User: The surface in question is a patch of loops, strand edges and helix ends on NADH oxidase from the Terrabacteria group, and the binder covering it is a nanobody. Here are the starting sequences, each numbered sequentially from its first residue.
Target, NADH oxidase (possibly one domain of it): MGDCATVYDNARKDTSYIALASNAVRTGIVGAYNACGHELEGIGVQGSNGISIYGLHMVSTGLTLEKAKAAGYNAVETGFNDLQKPEFMKHDNYEVAIKIVFDKDSREILGAQMVSRDSAISMGIHMFSLAIQEHVTIEKLALTDLFFLPHFNKPYNYITMAALTAEK
Starting nanobody: QVQLQESGGGLVQPGGSLRLSCAASGFTFSRSNMRWYRQAPGEEREFVAFITYDGLTTNYADSVKGRFTISRDNGKNTLYLQMNSLKPEDTAVYFCVARPSLTTLSWGQGTQVTVSS

Structure prediction before any mutation:
Amino acid sequence: MGDCATVYDNARKDTSYIALASNAVRTGIVGAYNACGHELEGIGVQGSNGISIYGLHMVSTGLTLEKAKAAGYNAVETGFNDLQKPEFMKHDNYEVAIKIVFDKDSREILGAQMVSRDSAISMGIHMFSLAIQEHVTIEKLALTDLFFLPHFNKPYNYITMAALTAEK
Amino acid sequence: QVQLQESGGGLVQPGGSLRLSCAASGFTFSRSNMRWYRQAPGEEREFVAFITYDGLTTNYADSVKGRFTISRDNGKNTLYLQMNSLKPEDTAVYFCVARPSLTTLSWGQGTQVTVSS
Repeated sequence: MGDCATVYDNARKDTSYIALASNAVRTGIVGAYNACGHELEGIGVQGSNGISIYGLHMVSTGLTLEKAKAAGYNAVETGFNDLQKPEFMKHDNYEVAIKIVFDKDSREILGAQMVSRDSAISMGIHMFSLAIQEHVTIEKLALTDLFFLPHFNKPYNYITMAALTAEK
Repeated sequence: QVQLQESGGGLVQPGGSLRLSCAASGFTFSRSNMRWYRQAPGEEREFVAFITYDGLTTNYADSVKGRFTISRDNGKNTLYLQMNSLKPEDTAVYFCVARPSLTTLSWGQGTQVTVSS
């Protein structure tokens, strides 16, 4: 709880001050995420977790990259940043940052983390918890049939894009 | 208690074949993806092959593609590695590896494969 709780408190204050400035808000989100990496890492090792700070949501499941390497995996990560919905959807359309950790040798997904003002990422992380439980590979995730409707997502949403861009 | 027992190693001439077996117990084998790794003297452990719990998906290191075949028999709780067209570079201790939990990889004791003329 130590240093990460303080970083979350500072990010909460910063987020409330700069909620109207998207670039400044994004910088605060990335900063909080990076500074709390070890705390999220520990929580991820023990299962799924999340935090919400003034409309900013951070969720994780499974192993972070560092924890996966410590456990003996040849671990790598892939990531993507995008809007949840197509750009023409002007309301309730927030950026999502996703990272997916997988074993380069077996291709099994080992962990995932997401950050967004879009609360739907809480349901997205549960999909990853199941994917880890069932030994889903990054390639199977890329081929998963995710529906498209502009009110919900893009045709190639950030989950599919992260999986498609994963190194071989 | 997870137990992995490799067998079938030995000395073979270049171009020869060996079939390794790994008997598994202490976890639900039919729900576990399985792996082979190898380690030559003075080298780091090297990925060889991977197979999913249902046997439908496999992956191989580039150095063994087309020569080695991983397989499993869930009725016997046994993992196999068929090694064909063996080369001196394949000389190593071969390990059966399981993932009993997300945070833990369990390793067998290994079986020696030596390819020498």
What does the binder touch at the start?

Advisor: It touches two kinds of surface. One is polar and mostly acidic: target D103, D105, E108 and E134, with S106 and H135 among them. There, the binder's R31 forms a salt bridge with E134, R35 forms salt bridges with D103 and E108, and N33 hydrogen-bonds to E108. F50 lies against S106 and E108, while framework residues Y37 and F47 cover D105. The other surface is greasier: target L63, L110, I132, G72 and Y73. CDR3 covers it, with L102 among the leucines and isoleucine and L105 on G72 and Y73. Everything here, structures and outcomes alike, comes from computer prediction judged at the interface, not from measurement.

User: Take N33S/Y53D/L102F first, with one mutation in each CDR. How does that mutant do?

Advisor: Predicted affinity increases, so all three mutations are carried into the current lead. S33 keeps the hydrogen bond to target E108 and the contact with H135. D53 now rests on H135, where Y53 made only marginal contact with E134. F102 trades L63 and L110 for Q46, while keeping G62 and I132. Serine's smaller size may help at 33, but the three changes arrive together, so none can claim the gain.

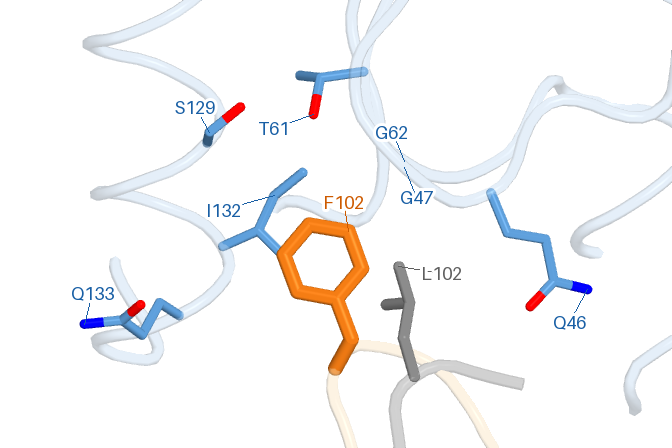
Close-up of L102F near target Q46, G62 and I132, with the old side chain gray, the new one orange and the target's residues blue. Only one of the repeated predictions is pictured each time, with dashes for its possible hydrogen bonds; the description keeps to bonds found in a majority of the models.

User: Next, S32T/T57I/N59D, in CDR1 and CDR2. What happens to the current lead with those?

Advisor: Predicted affinity decreases sharply, and the lead stays as it is. The model no longer places this mutant reliably, so its new contacts can't be read. In the lead, all three positions sit at the edge: S32 near target H135, T57 near K140, N59 near D105 and R107. A possible problem is D59, which brings a negative charge close to negative D105, though the other two mutations could also contribute.

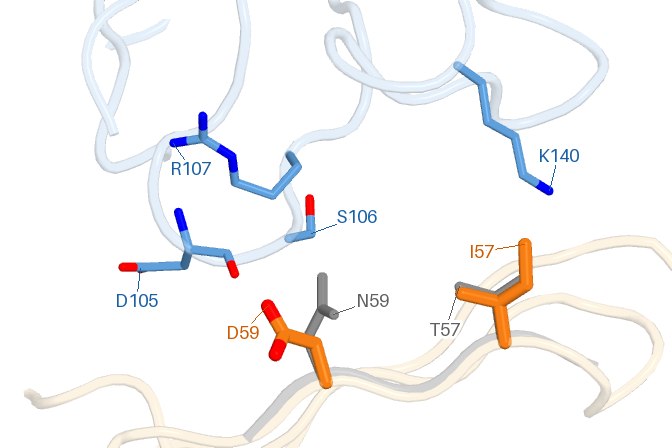
Close-up of N59D and T57I near target D105, R107 and K140, with the mutant laid onto the earlier design's pose.

User: What about F50I/R99P, which changes one residue in CDR2 and one in CDR3?

Advisor: This mutant is predicted to bind far more weakly, and neither mutation is kept. Again there is no dependable placement to inspect. In the lead, F50 covers target S106 and E108, while R99 forms a salt bridge with E108 and its side chain hydrogen-bonds to the backbone of I132. Proline has no charge and no polar side chain, so it can't replace R99's interactions. That is a likely part of the loss, but F50I may matter as well.

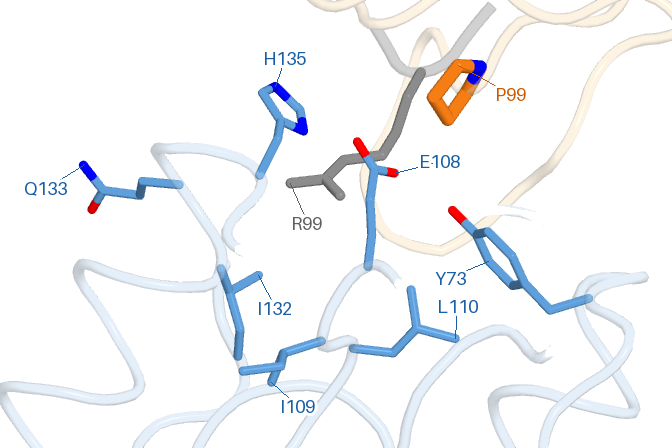
Close-up of R99P near target E108 and I132.

User: Now R31N/T57W. One mutation removes a charge and the other adds a large aromatic ring. Which way does it go?

Advisor: Predicted affinity decreases by a large margin, so the lead keeps R31 and T57. N31 loses the salt bridge to target E134 and the backbone hydrogen bond to H135. Meanwhile W57 gains packing on T137 and K140, and F102 picks up L63. The added contact evidently doesn't make up the difference. Losing a positive charge opposite E134 is the likeliest reason, though W57 isn't tested separately.

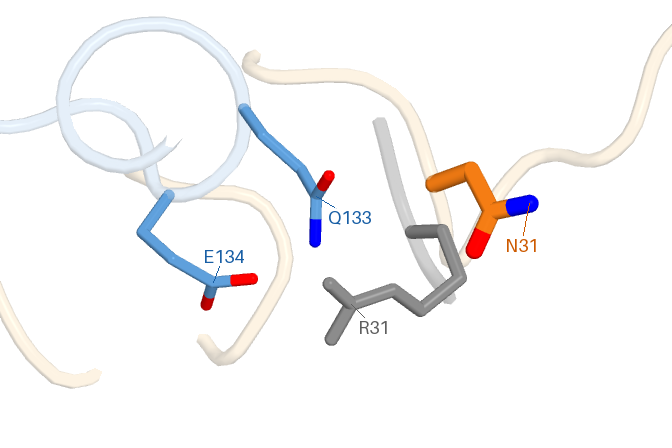
Close-up of R31N near target Q133 and E134.

User: Suppose both CDR3 positions become isoleucine, as F102I/L105I. Does that change much?

Advisor: Predicted affinity increases, and both isoleucines join the current lead. I102 leaves target Q46, G62 and I132 for L63 and L110, and its backbone now hydrogen-bonds to Y73. I105 covers G72 as well as Y73. There is a cost: R99 loses its bond to the backbone of I132, and T103 leaves L63. A greasy side chain at 102 meeting greasy L63 and L110 probably helps, but the pair is tested only together.

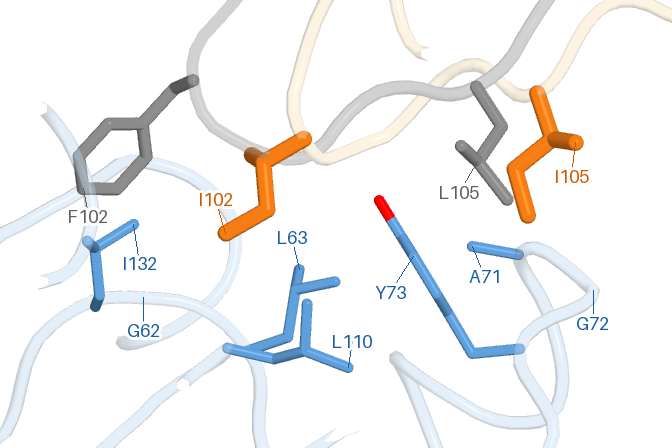
Close-up of F102I and L105I near target L63, G72, Y73 and L110.

User: Back in CDR1, how does S33M/R35K fare? The lysine keeps the positive charge.

Advisor: Poorly: predicted affinity decreases sharply, and the lead is unchanged. The mutant has no trustworthy pose. In the lead, S33 hydrogen-bonds to target E108, and R35 forms salt bridges with D103 and E108. Since K35 is still positive, the clearer mismatch is M33, whose greasy side chain can't replace serine's hydrogen bond. Still, the two effects can't be separated here.

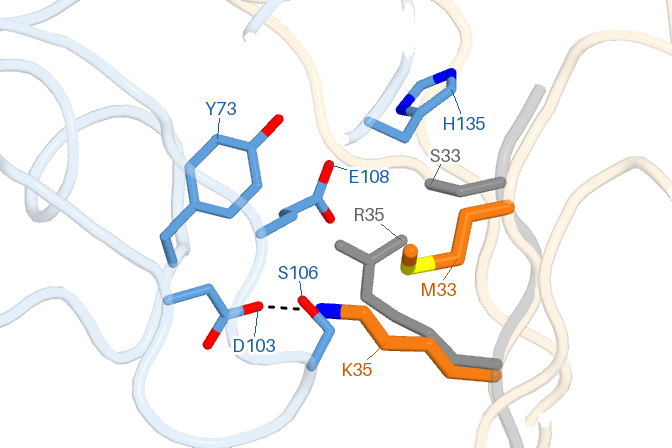
Close-up of R35K and S33M near target D103, E108 and H135.

User: T57E/I105V puts a negative charge near the target's K140 and trims a greasy side chain. What is the result?

Advisor: The prediction is a large decrease in affinity, so T57 and I105 remain. E57 does form a salt bridge with target K140, replacing T57's hydrogen bond. V105 still touches Y73 but loses G72, which fits its smaller size. That lost contact looks too minor to account for the whole drop, and the remaining contacts don't explain it.

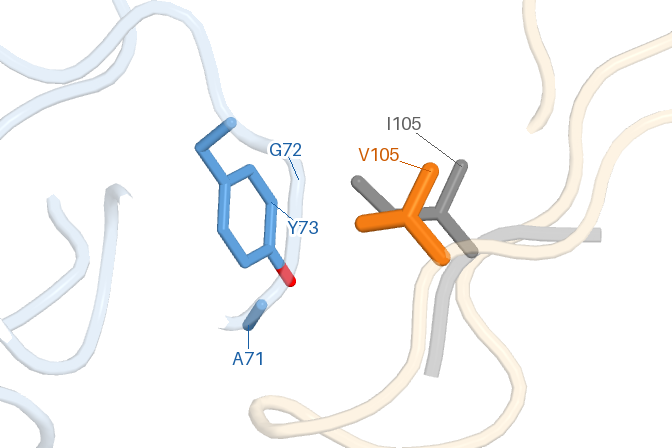
Close-up of I105V near target G72 and Y73.

User: And R99Q/I105L, which swaps a charged residue for a neutral one and isoleucine for leucine?

Advisor: Predicted affinity increases, and Q99 and L105 enter the current lead. Q99 gives up R99's salt bridge with target E108, but hydrogen-bonds to both Y73 and H135. L105 covers G72 and Y73 just as I105 did. Glutamine, polar without being charged, seems to suit the Y73 and H135 side of the site, although L105 may share the credit.

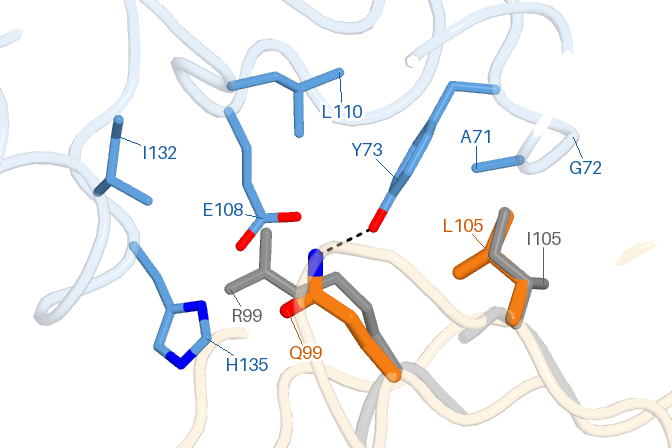
Close-up of R99Q and I105L near target G72, Y73, E108 and H135.

User: S32E/L105K adds a charge in CDR1 and another in CDR3. How does that mutant compare?

Advisor: It is predicted to be much weaker than the lead, which keeps S32 and L105. The modelled binding position isn't dependable. In the lead, L105 lies on target G72 and Y73, while S32 only grazes H135. Putting a charged lysine where a greasy leucine makes contact is a plausible cause, with E32 as a possible second one.

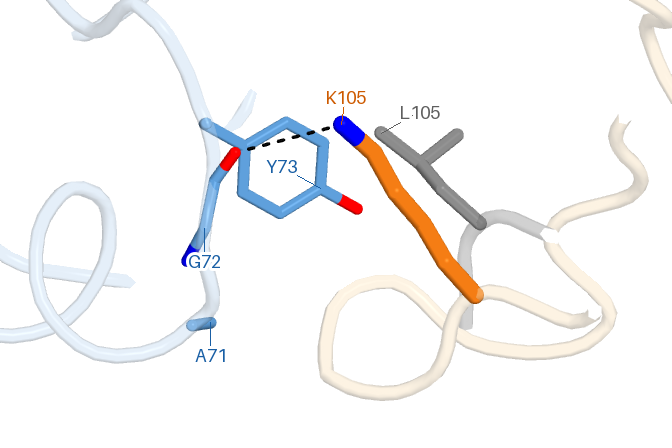
Close-up of L105K near target G72 and Y73.

User: S33N/S101T returns 33 to the starting asparagine. Does the current lead tolerate it?

Advisor: No, predicted affinity decreases sharply and the lead stands. N33 actually hydrogen-bonds to both target E108 and H135. Elsewhere, though, R31 loses its salt bridge to E134 and its backbone bond to H135, and T52 comes off H135. T101 still makes only slight contact with Y73. Asparagine's greater size may disturb the neighbouring CDR1 contacts, an inference the model can't confirm.

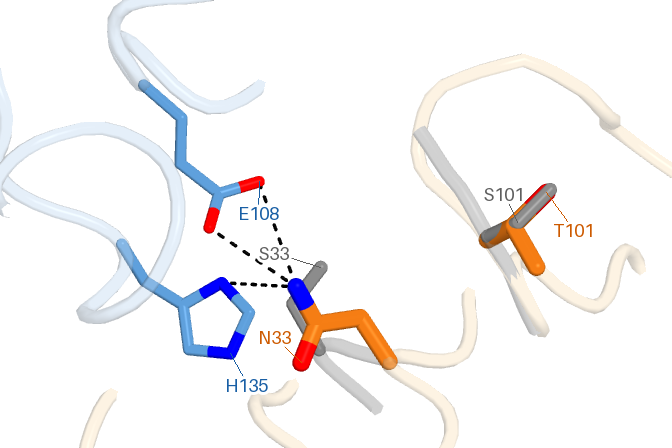
Close-up of S33N and S101T near target E108 and H135.

User: What does S33T/N59F/S101H do? Threonine is close to serine, and phenylalanine adds an aromatic surface.

Advisor: Predicted affinity decreases, again by a large amount, and nothing is carried forward. T33 still touches target H135 but no longer hydrogen-bonds to E108. F59 gains packing on D105 and R107, while H101 adds nothing notable at Y73. R31 again loses E134 and H135, and T52 leaves H135. The greasy contact from F59 apparently can't offset those polar losses, but the mutations aren't separated.

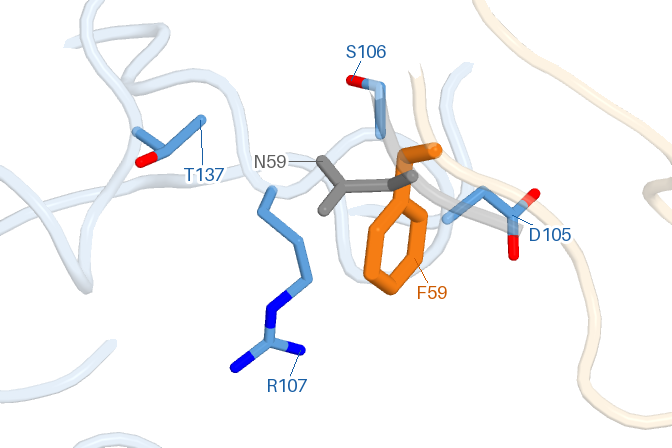
Close-up of N59F near target D105 and R107.

User: S33E/F50R/S101V places opposite charges in CDR1 and CDR2. Where does that leave the affinity?

Advisor: Far lower, by prediction, so the lead remains the same. R50 forms a salt bridge with target E108 and still covers S106, and R35 gains one with D103. But E33 sits close to E108 with the same negative charge, and R31's bonds to E134 and H135 disappear. Repulsion between E33 and E108 is a reasonable explanation, even if F50R also plays a part.

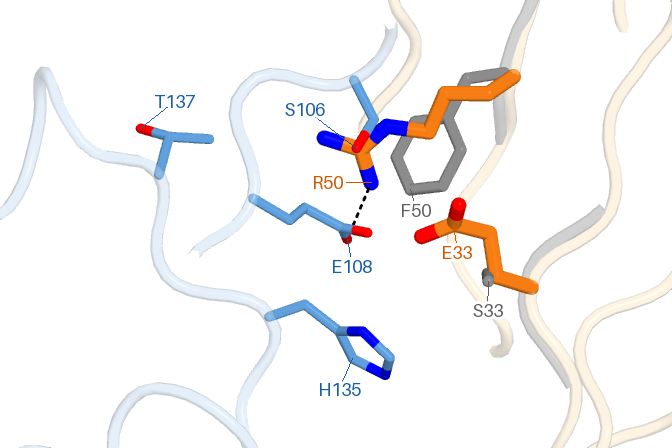
Close-up of F50R and S33E near target S106, E108 and H135, with the old binder laid onto the new pose.

User: How about S33H/F50N, with a larger ring in CDR1 and a smaller polar residue in CDR2?

Advisor: Predicted affinity decreases sharply, and both mutations are dropped. H33 packs on target E108 and H135 and hydrogen-bonds to H135, but the bond to E108 is gone. N50 keeps S106 and loses E108. D53 and T52 also come away from H135, and T57 loses its hydrogen bond to K140. Replacing F50's broad aromatic face with a small polar group probably contributes.

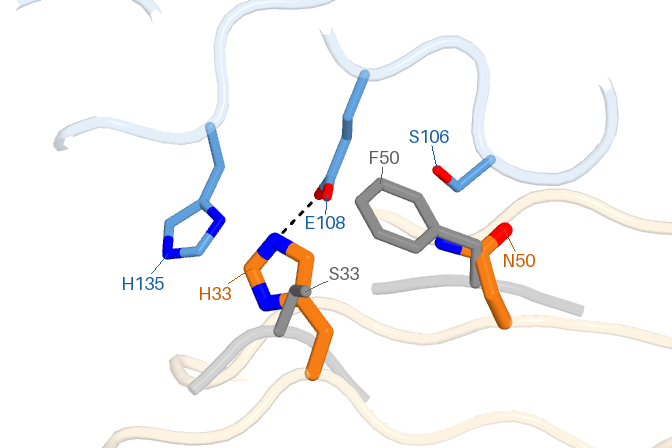
Close-up of S33H and F50N near target S106, E108 and H135.

User: R35Y/I102F/L105Q changes three contact residues at once. What does the prediction say?

Advisor: A large decrease in affinity, with the lead untouched and no reliable pose for the mutant. In the lead, R35 forms a salt bridge with target E108, I102 packs on L63, L110 and I132, and L105 covers G72 and Y73. Y35 has no positive charge to offer E108, a likely weakness. F102 belonged to an earlier lead, so it isn't an obvious culprit, and Q105 can't be judged alone.

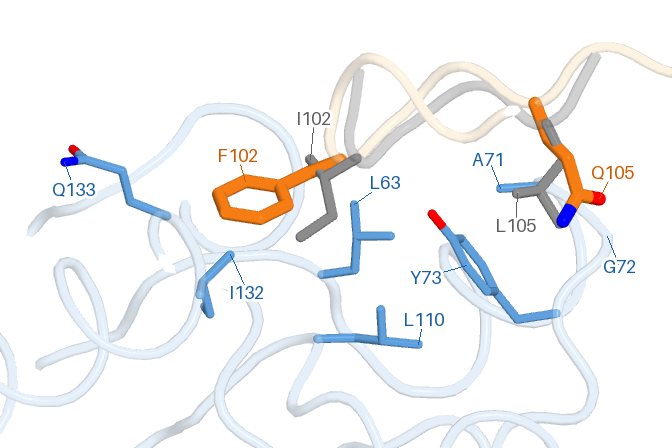
Close-up of I102F and L105Q near target L63, G72, Y73 and L110, with the mutant laid onto the earlier design's pose.

User: N59H/S101T works at the edge of the site. Is there any effect?

Advisor: Predicted affinity stays about the same, so the lead keeps N59 and S101. H59's side chain hydrogen-bonds to the backbone of target D105 and packs on R107, where N59 made only slight contact. T101 still just brushes Y73. The added contacts bring no predicted benefit, perhaps because this edge contributes little.

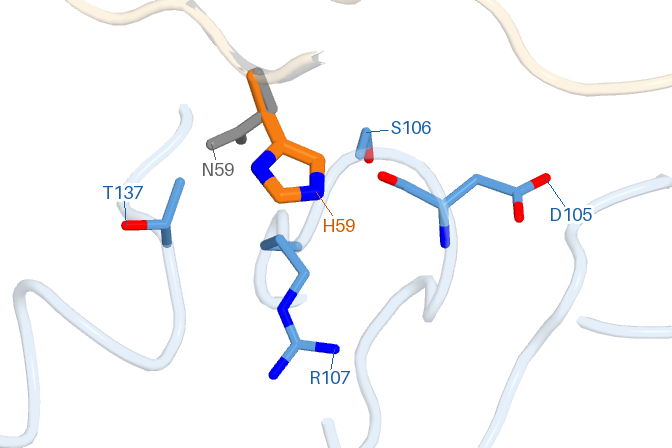
Close-up of N59H near target D105 and R107.

User: S32R/S33D puts opposite charges side by side in CDR1. How does it do?

Advisor: Predicted affinity decreases sharply, and neither mutation is adopted. The model doesn't settle on a credible placement. S33 normally hydrogen-bonds to target E108, so D33 would bring a negative charge toward another negative one. That repulsion is a sensible suspect, with R32's effect unknown.

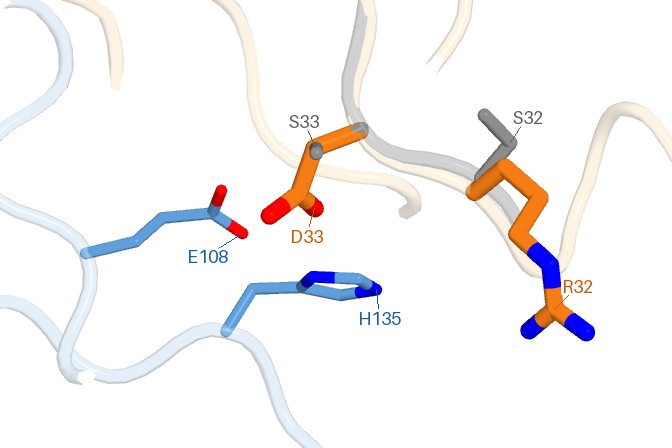
Close-up of S33D and S32R near target E108 and H135, with the mutant laid onto the earlier design's pose.

User: And S33L/F50N, with a greasy residue at 33?

Advisor: This is another large predicted decrease, and the lead holds. L33 barely meets target E108 or H135, and N50 loses E108 while keeping S106. T52 and D53 both leave H135, though R35 gains a salt bridge with D103. Leucine can't make serine's hydrogen bond to E108, which likely hurts, but F50N is changed at the same time.

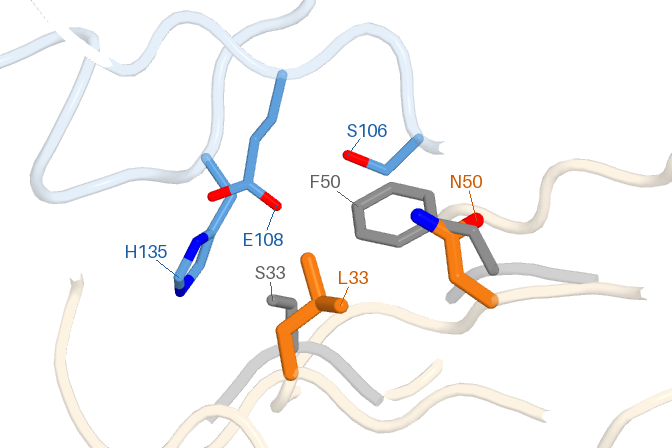
Close-up of S33L and F50N near target S106, E108 and H135.

User: Which design is the overall best, then?

Advisor: It is the lead formed by R99Q/I105L. Compared with the start it carries N33S, Y53D, R99Q and L102I; position 105 passes through isoleucine and returns to leucine. Its predicted affinity is far higher than the starting design's, and its modelled interface is moderately confident.
Final nanobody: QVQLQESGGGLVQPGGSLRLSCAASGFTFSRSSMRWYRQAPGEEREFVAFITDDGLTTNYADSVKGRFTISRDNGKNTLYLQMNSLKPEDTAVYFCVAQPSITTLSWGQGTQVTVSS

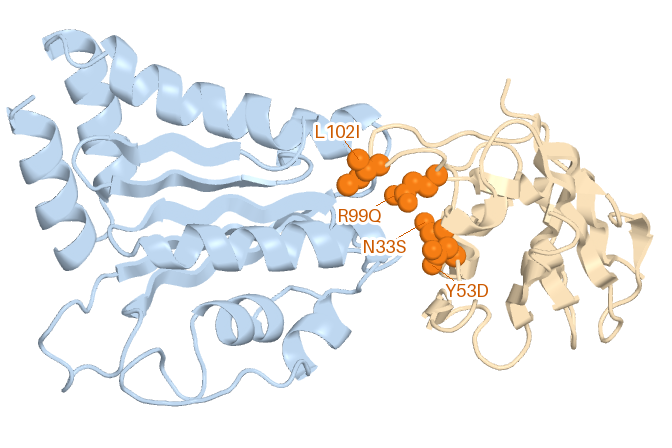
The whole final complex, with the target pale blue, the binder pale orange and the side chains that differ from the start shown as orange spheres.

User: What does this target want from a binder?

Advisor: The predictions favor positive charge facing the acidic patch. R31 serves target E134 and R35 serves E108; the mutants that replace either one fall sharply, even with lysine at 35, though always alongside another mutation. Between them, position 33 favors small, polar serine. Asparagine, threonine, histidine, methionine, leucine and both acids all appear in much weaker mutants, so a hydrogen bond alone isn't enough there, and an acid facing E108 is best avoided.

At 50, keep the aromatic phenylalanine over S106 and E108; isoleucine, arginine and asparagine all occur in failing combinations. In CDR3, the predictions favor greasy side chains: isoleucine at 102 for L63, L110 and I132, and leucine at 105 for G72 and Y73. Lysine, glutamine and valine at 105 appear only in weaker mutants. At 99, polar glutamine suits Y73 and H135, while proline is a poor prospect.

The edge offers less. Histidine at 59 gains contacts without a predicted benefit, and at 57 neither tryptophan's packing nor glutamate's salt bridge rescues its mutant. D53 touches H135 but also sits near E134, a like charge, so it remains an open question. More contact isn't automatically better: the predictions favor protecting the arginines, S33 and F50 before adding anything at the rim.